Reworking an antibody Fv against a Rubrobacteraceae response regulatory domain

The target, a response regulatory domain-containing protein from Rubrobacteraceae (possibly just one domain of it): MERMEADSKPRVLLANEPRSYRQAIASVLRSLRPELEVKEMEPGALDRELRRSVPQLVICSRATPAVRGTAPAWVELYTDHGPLSSVAIGKETSTVSEIDLADILLIVDRAMAR

The starting Fv: VH: QVQLQQSGPELVRPGASVKMSCKASGYTITSFRMHWVKQRPGQALEWIGMIKTASGSTTLNQKFRGKATLNVDKSSNTAYMQLSSLTSEDSAVYYCARHPLFLDYWGQGTTLTVSS VL: DIQMTQSPASLSASVGETVTITCRASENIYKLLTWYQQKQGKSPQLLVYNADLLLEGVPSRFSGSGSGTQFSLKINSLQPEDFGGYFCQHILSTPWTFGGGTKLEVK

This is the structural model for those sequences.
């Protein structure tokens, strides 16, 4: 218990498109995982934010070289506008077909468990 | 622009089967899940089920197991629902709706009338 | 299954009035609630998702609120085009269920 009081909240950055999906994910995470710090931003601000502070997880529509090289976990939603979303947690990569909010929650839980 | 265009109205006899369609345009149907919803006049909407359009796997409301069958034809960008053993209780408007993170686009509905 | 109880079933109001429609869930659905408008003979149209997020293009006179089991849709300064049906839906778990609907009629 006391160890938790000394730590900052794990951060999740949301920079995916469209903005409505970003807001939906943020709302669900803030409600169901209040222990997380959730920050929404425009995709164009993502690389700059990574230089300032490294989050535990990035959710985006395009995983830039900065995301792939810096974030310990990331999700690329609907890679190449197709049905598959790409997931990387540590050295493991995987895909999720036709991702929904329940899938995203599971991915967040896995990323936070590291 | 994204559209879901559903097949036209159906008038059928009890005991028959019907197959209705939901054609997607403006996106590739296999990108997102598709849901089907029933609306009887003066009644609440009922969720029938969902199909993962890329894999073909389905989740049905238990009430509709044995009644509804969901399919997708990827080559025609079209989802289908078949209703079997029709009764007057199946007379309703049926909607398809796509599900990226929430139901964002709905078809215009297909009216089914089951009468003797 | 999660039951959605919507009230009132019907509501008469004049243009310019403010109205509120409510939904109660039989168990905690957090903020996983959507509101739809359905005009006579038309398909449902999404208004609000995640209880209080307004879909782009929906007039700002619409607002949603609530969490847990109690939810509201408020329409400020009713316009002629706002008359019609309204219903809520949860998306927490299958089966998804809908509220019974509210018919908003001109007085």
């Amino acid at each position: 218990m006391e160890r938790m009081e000394a730590d900052s909240k794990p951060r999740v950055l949301l920079a995916n498109e469209p903005r409505s999906y970003r807001q939906a994910i943020a709302s669900v995470l803030r409600s169901l995982r209040p222990e997380l710090e959730v920050k929404e931003m425009e995709p164009g601000a993502l690389d700059r934010e990574l230089r300032r502070s490294v989050p535990q997880l990035v959710i985006c529509s395009r995983a830039t070289p900065a995301v792939r090289g810096t974030a310990p976990a990331w999700v690329e939603l609907y890679t190449d506008h197709g049905p598959l979303s790409s997931v990387a947690i540590g050295k493991e990569t995987s895909t999720v077909s036709e991702i929904d909010l329940a899938d995203i929650l599971l991915i967040v839980d896995r990323a936070m468990a590291r | 622009q994204v559209q879901l265009q559903q097949s036209g109205p159906e008038l059928v006899r009890p005991g028959a089967s019907v197959k209705m369609s939901c054609k997607a345009s403006g996106y590739t149907i296999t990108s997102f899940r598709m849901h089907w919803v029933k609306q009887r006049p003066g009644q609440a909407l009922e969720w029938i089920g969902m199909i993962k359009t890329a894999s073909g796997s389905t989740t049905l409301n238990q009430k509709f197991r044995g009644k509804a069958t969901l399919n997708v034809d990827k080559s025609s960008n079209t989802a289908y629902m078949q209703l079997s053993s029709l009764t007057s209780e199946d007379s309703a408007v049926y909607y398809c709706a796509r599900h990226p993170l929430f139901l964002d686009y709905w078809g215009q509905g297909t009216t089914l009338t089951v009468s003797s | 299954d999660i039951q959605m109880t919507q009230s009132p079933a019907s509501l008469s109001a004049s243009v310019g009035e403010t109205v509120t429609i409510t939904c109660r869930a039989s168990e905690n659905i957090y903020k996983l609630l959507t509101w739809y408008q359905q005009k006579q003979g038309k398909s449902p149209q999404l208004l609000v998702y995640n209880a209080d997020l307004l879909l782009e293009g929906v007039p700002s006179r619409f607002s949603g609120s609530g969490s847990g089991t109690q939810f509201s849709l408020k329409i400020n300064s009713l316009q002629p085009e706002d008359f019609g049906g309204y219903f809520c839906q949860h998306i927490l778990s299958t089966p998804w269920t809908f509220g019974g609907g509210t018919k908003l009629e001109v007085k």

The site combined a helical face, running from S20 through Y21 and A24 to L32, with loops around Y78, P83 and E98 to D100. VL lay along the helix, CDR-H1 and CDR-H2 met the loops, and CDR-H3 sat between them. Numbering is sequential along each chain; binder residues carry VH or VL, and all others are the target's. All structures and binding outcomes here were computed, and none was measured in a lab. Each round was built on and compared with the best design so far, the incumbent.

In round 1, the VH T30L + VL Y30R variant was predicted to bind the target worse. VH T30 had only grazed P83 and E98, while VL Y30 had rested against L32. Arginine is probably a poorer partner for leucine than an aromatic ring is, but the variant had no reliable pose in which to check that.

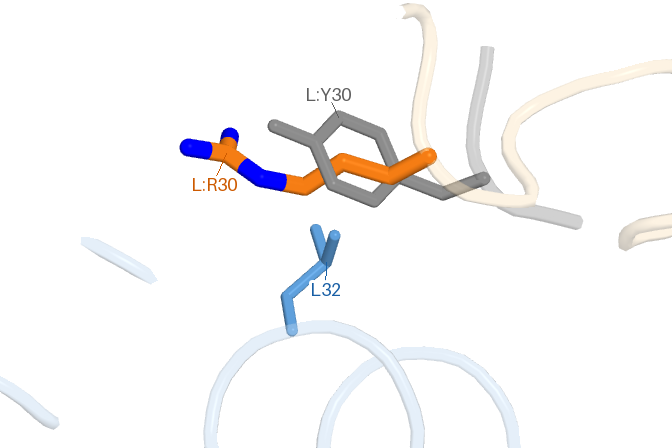
VL Y30R beside target L32, with the old side chain in gray, the new one in orange and target residues in blue. Dashes in these pictures mark polar contacts in a single prediction; the text goes by what most predictions agree on, which may be fewer bonds.

After VH K52N + VL L33I in round 2, the modelled grip was far looser than the incumbent's. VH K52 had lain against E98, and VL L33 had no lasting target contact. The new contacts could not be established, but I would suspect the loss of a long, positive side chain beside a glutamate.

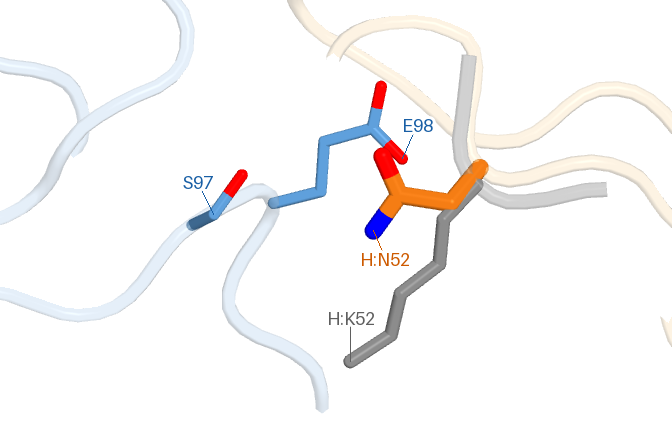
VH K52N with target S97 and E98.

Honestly, round 3's VH S55N + VL L53S mutant looked like a step backward in the prediction. VH S55 had brushed E98, and VL L53 had packed against Q23. Serine would cover less of that glutamine, though with no dependable pose either substitution could have been responsible.

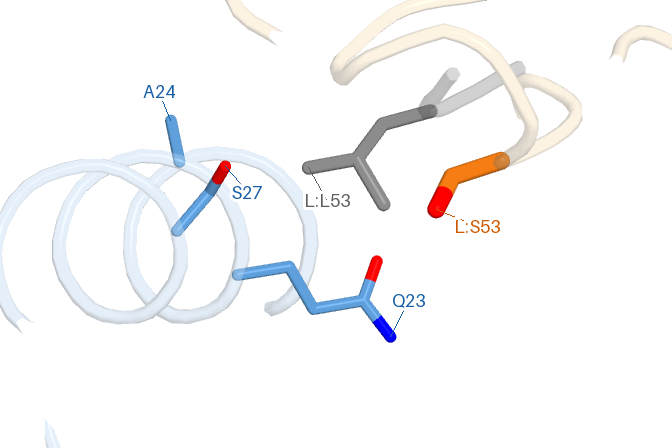
VL L53S with target Q23, A24 and S27.

In round 4, the VH S31D + P100R variant was predicted to bind about as well as the incumbent. Aspartate skimmed Y78, H81, G82, P83 and E98 just as serine had. Arginine kept the proline's packing on Y21, while the backbone hydrogen bond there went to Y21 in place of Y78. That looked like an even trade, and the starting design stayed.

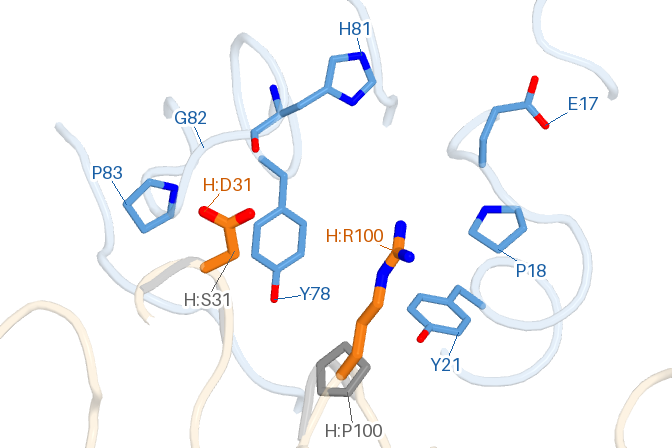
VH S31D + P100R with target residues including Y21, Y78, H81 and P83.

With VH P100Y + L101V in round 5, the binder was expected to hold on more loosely. VH P100 had contacted Y21 and Y78, and VH L101 had nestled among Y21, I25, D100 and L101 of the target. No clear pose emerged. Valine may have been too short for that largely hydrophobic pocket, or the new tyrosine may have crowded the loop.

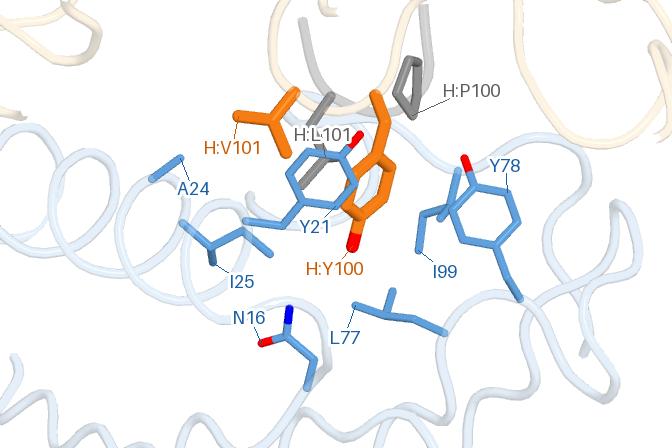
VH P100Y + L101V with target residues including Y21, A24, I25 and Y78.

Round 6's VH A54S + P100M mutant looked like a wash computationally. Serine kept the backbone hydrogen bond to E98 and added hydrogen bonds to S97 and E98, but its packing shifted from P83 to E98. Methionine lay against both Y21 and Y78, without the proline's backbone bond to Y78. Gains and losses plausibly cancelled, and neither substitution was kept.

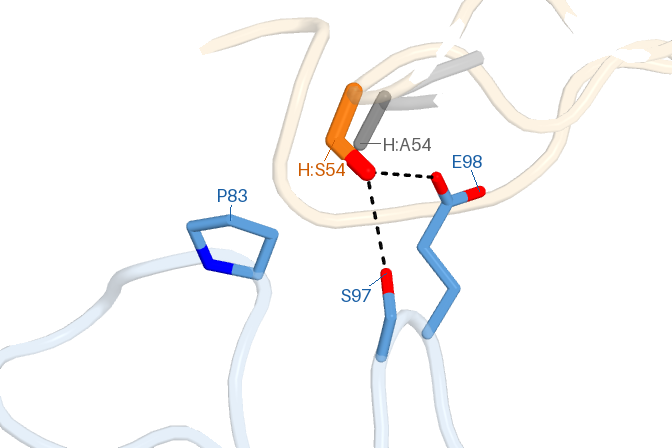
VH A54S with target P83, S97 and E98.

The VH I51F + VL Y30F variant of round 7 bound worse in the model. VH I51 had hardly reached E98, and VL Y30F preserved the ring that had met L32, so the old contacts explained little and the new ones were uncertain. A bulky phenylalanine at the base of CDR-H2 might have disturbed the Fv itself.

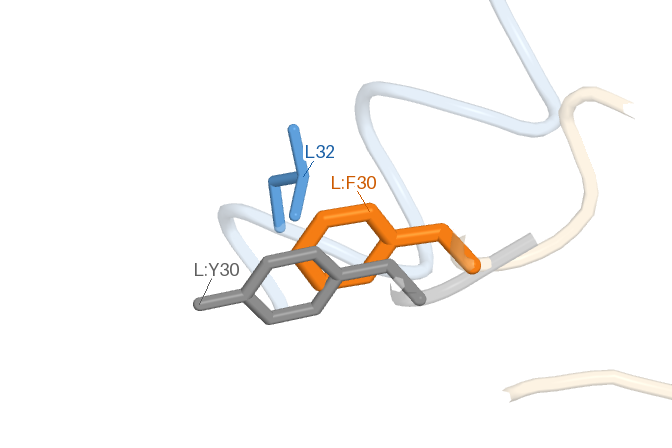
VL Y30F beside target L32.

After VH S31L + F102V in round 8, the predicted hold was much weaker. VH S31 had sat at the edge of the Y78 to P83 loop, and VH F102 had pressed against Y21 and A24. Valine could hardly replace that broad ring, and leucine may have fitted the loop badly, but there was no trustworthy pose to tell these apart.

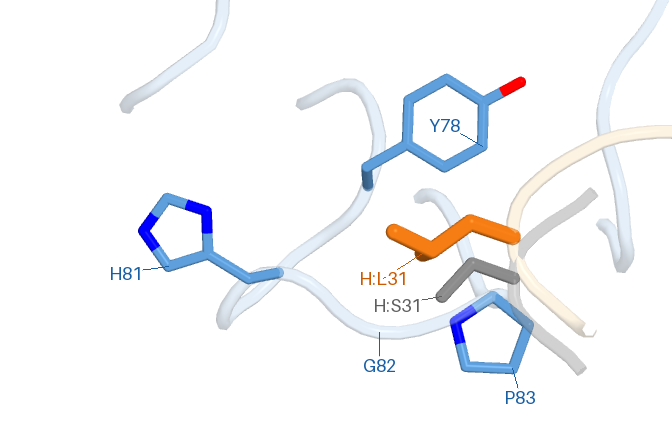
VH S31L with target Y78, H81, G82 and P83.

Round 9's VH K52N + VL N50R mutant looked like a big step backward in the calculations, with no settled pose. Besides again removing the lysine beside E98, it replaced VL N50, which had hydrogen bonded to the A24 backbone and packed on A24 and S27. Arginine may be too long to sit that close to the helix, although VH K52N was common to this drop and round 2's.

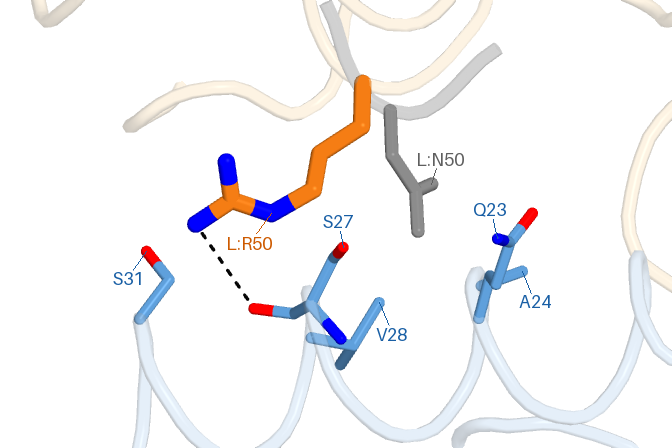
VL N50R with target Q23, A24, S27, V28 and S31.

In round 10, the VH L101F + VL L32N variant was predicted to bind worse. The VH leucine had occupied the pocket by Y21 and I25, whereas the VL leucine had only a glancing contact with V28. Without a credible pose, I could not say whether the ring fitted poorly or the polar asparagine unsettled CDR-L1.

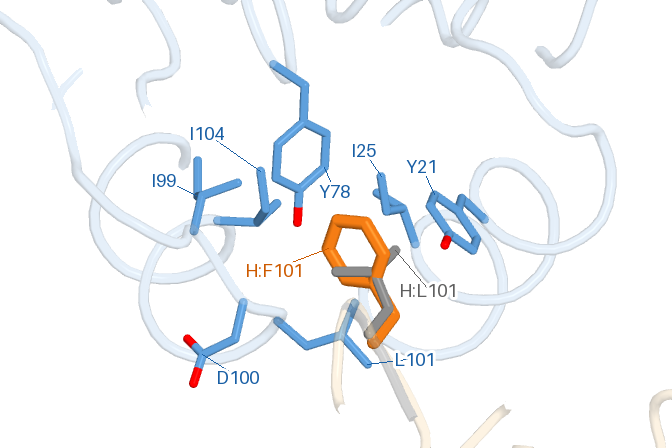
VH L101F with target residues including Y21, I25, Y78 and L101.

After VH S31V + VL L92Y in round 11, the binder was predicted to hold on far more tightly, and this became the incumbent. Where serine had merely skimmed the loop, valine packed against Y78, G82 and P83. A compact nonpolar group would suit that shallow patch of rings and backbone. VL position 92 made no steady target contact as either residue, so the contacts pointed to the valine, though it was never tested alone.

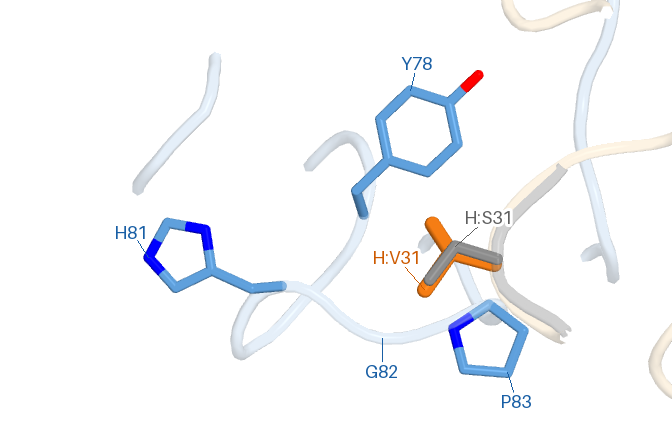
VH S31V with target Y78, H81, G82 and P83.

Round 12's VH V31T + VL N50D mutant looked like a step down in predicted binding. Threonine has valine's shape with a hydroxyl in place of one methyl, and it fell back to grazing the loop. Aspartate still packed on A24 and S27 but lost the hydrogen bond to the A24 backbone, as expected when a donor amide becomes a carboxylate. Either loss could have mattered.

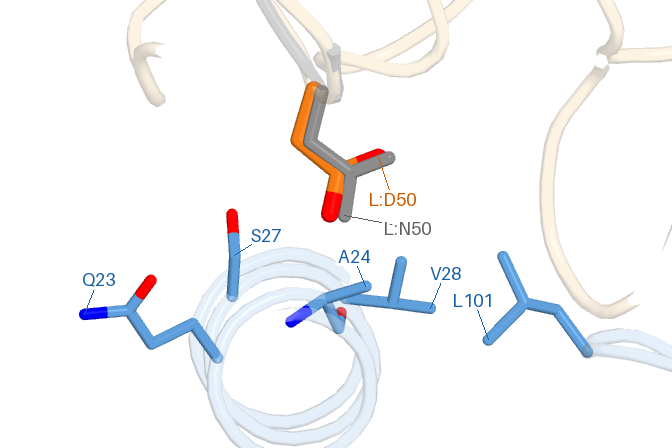
VL N50D with target residues including Q23, A24, S27 and V28.

In round 13, the VH L101Y + L103I variant was predicted to bind better and took over as incumbent. Tyrosine kept the leucine's contacts with Y21, I25, D100 and L101, extended to I104 and Y78, and hydrogen bonded to Y78. VH position 103 had no steady target contact before or after. Around Y21, VH F32 gained packing and VH R98 and VH D104 gained hydrogen bonds, while VL N50 stopped packing on A24.

A fuller pocket with a polar partner at its rim seemed the likely explanation. The hydroxyl might account for the contrast with round 10's phenylalanine, but the accompanying substitutions differed too.

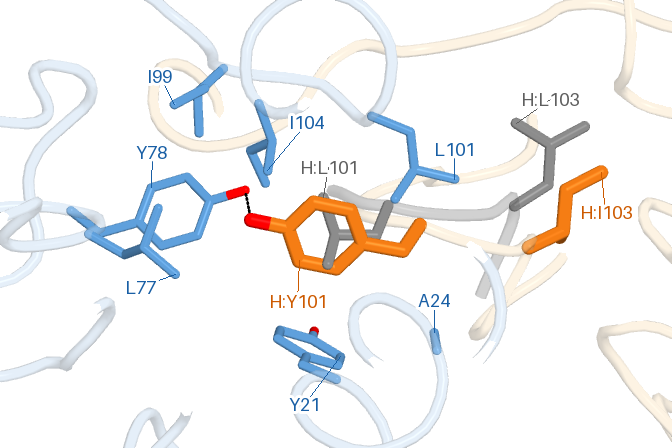
VH L101Y + L103I with target residues including Y21, Y78, L101 and I104.

After VH R33N + Y101S in round 14, the computed grip was far looser, and the pose was no longer dependable. VH R33 had formed salt bridges with D100 and D103 and a hydrogen bond to the E98 backbone. Asparagine has neither its charge nor its reach, and serine would leave the tyrosine's pocket mostly empty. Both probably hurt, in unknown proportions.

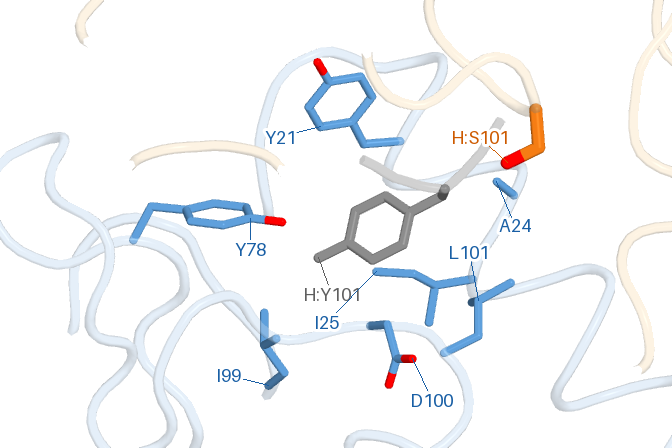
VH Y101S, laid onto the earlier design's pose, with target residues including Y21, I25, Y78 and L101.

Honestly, round 15's VH D104I + VL L53F mutant looked like a major setback in the prediction. Isoleucine could not make the side-chain hydrogen bond that VH D104 had offered Y21, and phenylalanine put a rigid ring where VL L53 had met Q23. The variant's placement was too uncertain to show which was more disruptive.

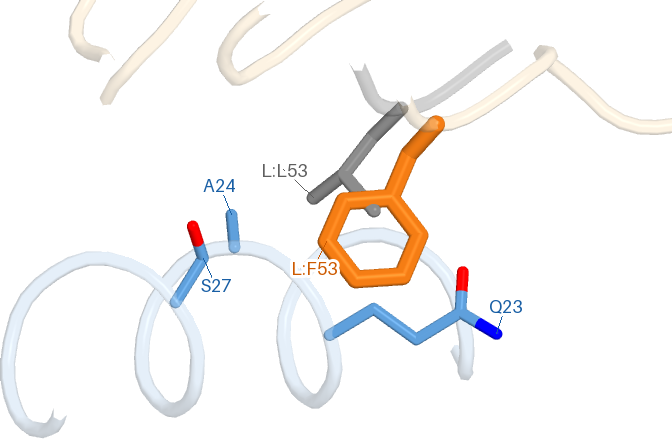
VL L53F with target Q23, A24 and S27.

In round 16, the VH H99S + P100R variant was predicted to bind better and became the incumbent. The proline had by then been packing only on Y21, whereas arginine lay against both Y21 and Y78, as its long chain and flat guanidinium are suited to do. VH position 99 had no lasting target contact either way. VH S55 gained a hydrogen bond to E98 and VL N50 regained its packing on A24, while the VH F32 contact with Y78, the VH R33 salt bridge to D103 and the VH R98 bond to Y21 were lost.

VH P100R had been part of a neutral pair in round 4, so any benefit may have depended on VH H99S or on the substitutions adopted in between.

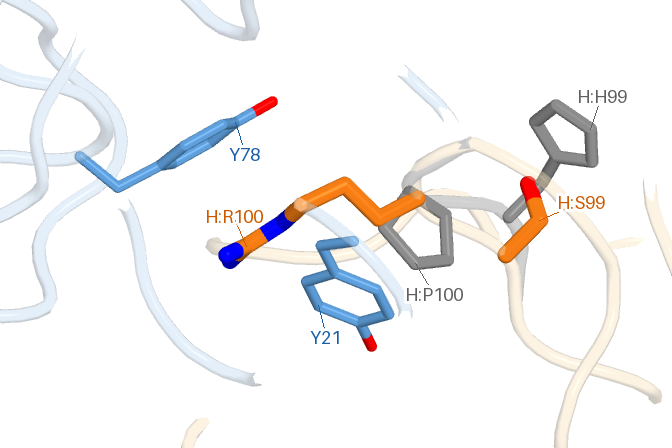
VH H99S + P100R with target Y21 and Y78.

That was the best design overall, with a confidently modelled interface and far better predicted binding than the start. It carried VH S31V + H99S + P100R + L101Y + L103I and VL L92Y.

The final sequence: VH: QVQLQQSGPELVRPGASVKMSCKASGYTITVFRMHWVKQRPGQALEWIGMIKTASGSTTLNQKFRGKATLNVDKSSNTAYMQLSSLTSEDSAVYYCARSRYFIDYWGQGTTLTVSS VL: DIQMTQSPASLSASVGETVTITCRASENIYKLLTWYQQKQGKSPQLLVYNADLLLEGVPSRFSGSGSGTQFSLKINSLQPEDFGGYFCQHIYSTPWTFGGGTKLEVK

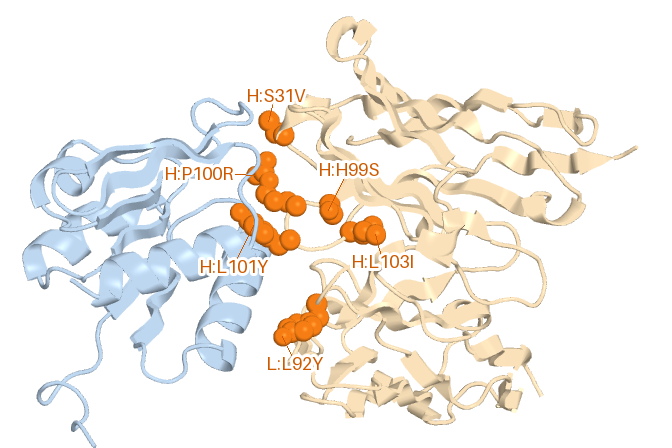
The whole final complex, with the target in pale blue, the binder in pale orange and side chains that differ from the start as orange spheres.

Taken together, the predictions favored a binder that surrounded target Y21 and filled the pocket beside it. That meant tyrosine at VH 101 reaching I25, L101 and I104, aromatic rings at VH 32 and VH 102, and VH D104 as a hydrogen bond partner. VH 100 was more permissive, with arginine spanning Y21 and Y78 in the best design. The Y78, G82 and P83 patch favored a compact, nonpolar valine at VH 31.

On the acidic loop, the predictions favored keeping VH R33 against D100 and VH K52 against E98, with VH T53, A54 and S55 supplying backbone hydrogen bonds to E98. Along the helix, they favored the original VL residues: VL N50 bonding to the A24 backbone, VL Y49 and VL L53 at Q23, and VL Y30 on L32.

The changes to be wary of were shrinking VH 101 or VH 102, removing the positive charges at VH 33 or VH 52, making VH 104 nonpolar, and putting a charge at VL 50. Every substitution was tested in a pair, so these are inferred preferences, and whether any of the designs really binds remains unknown.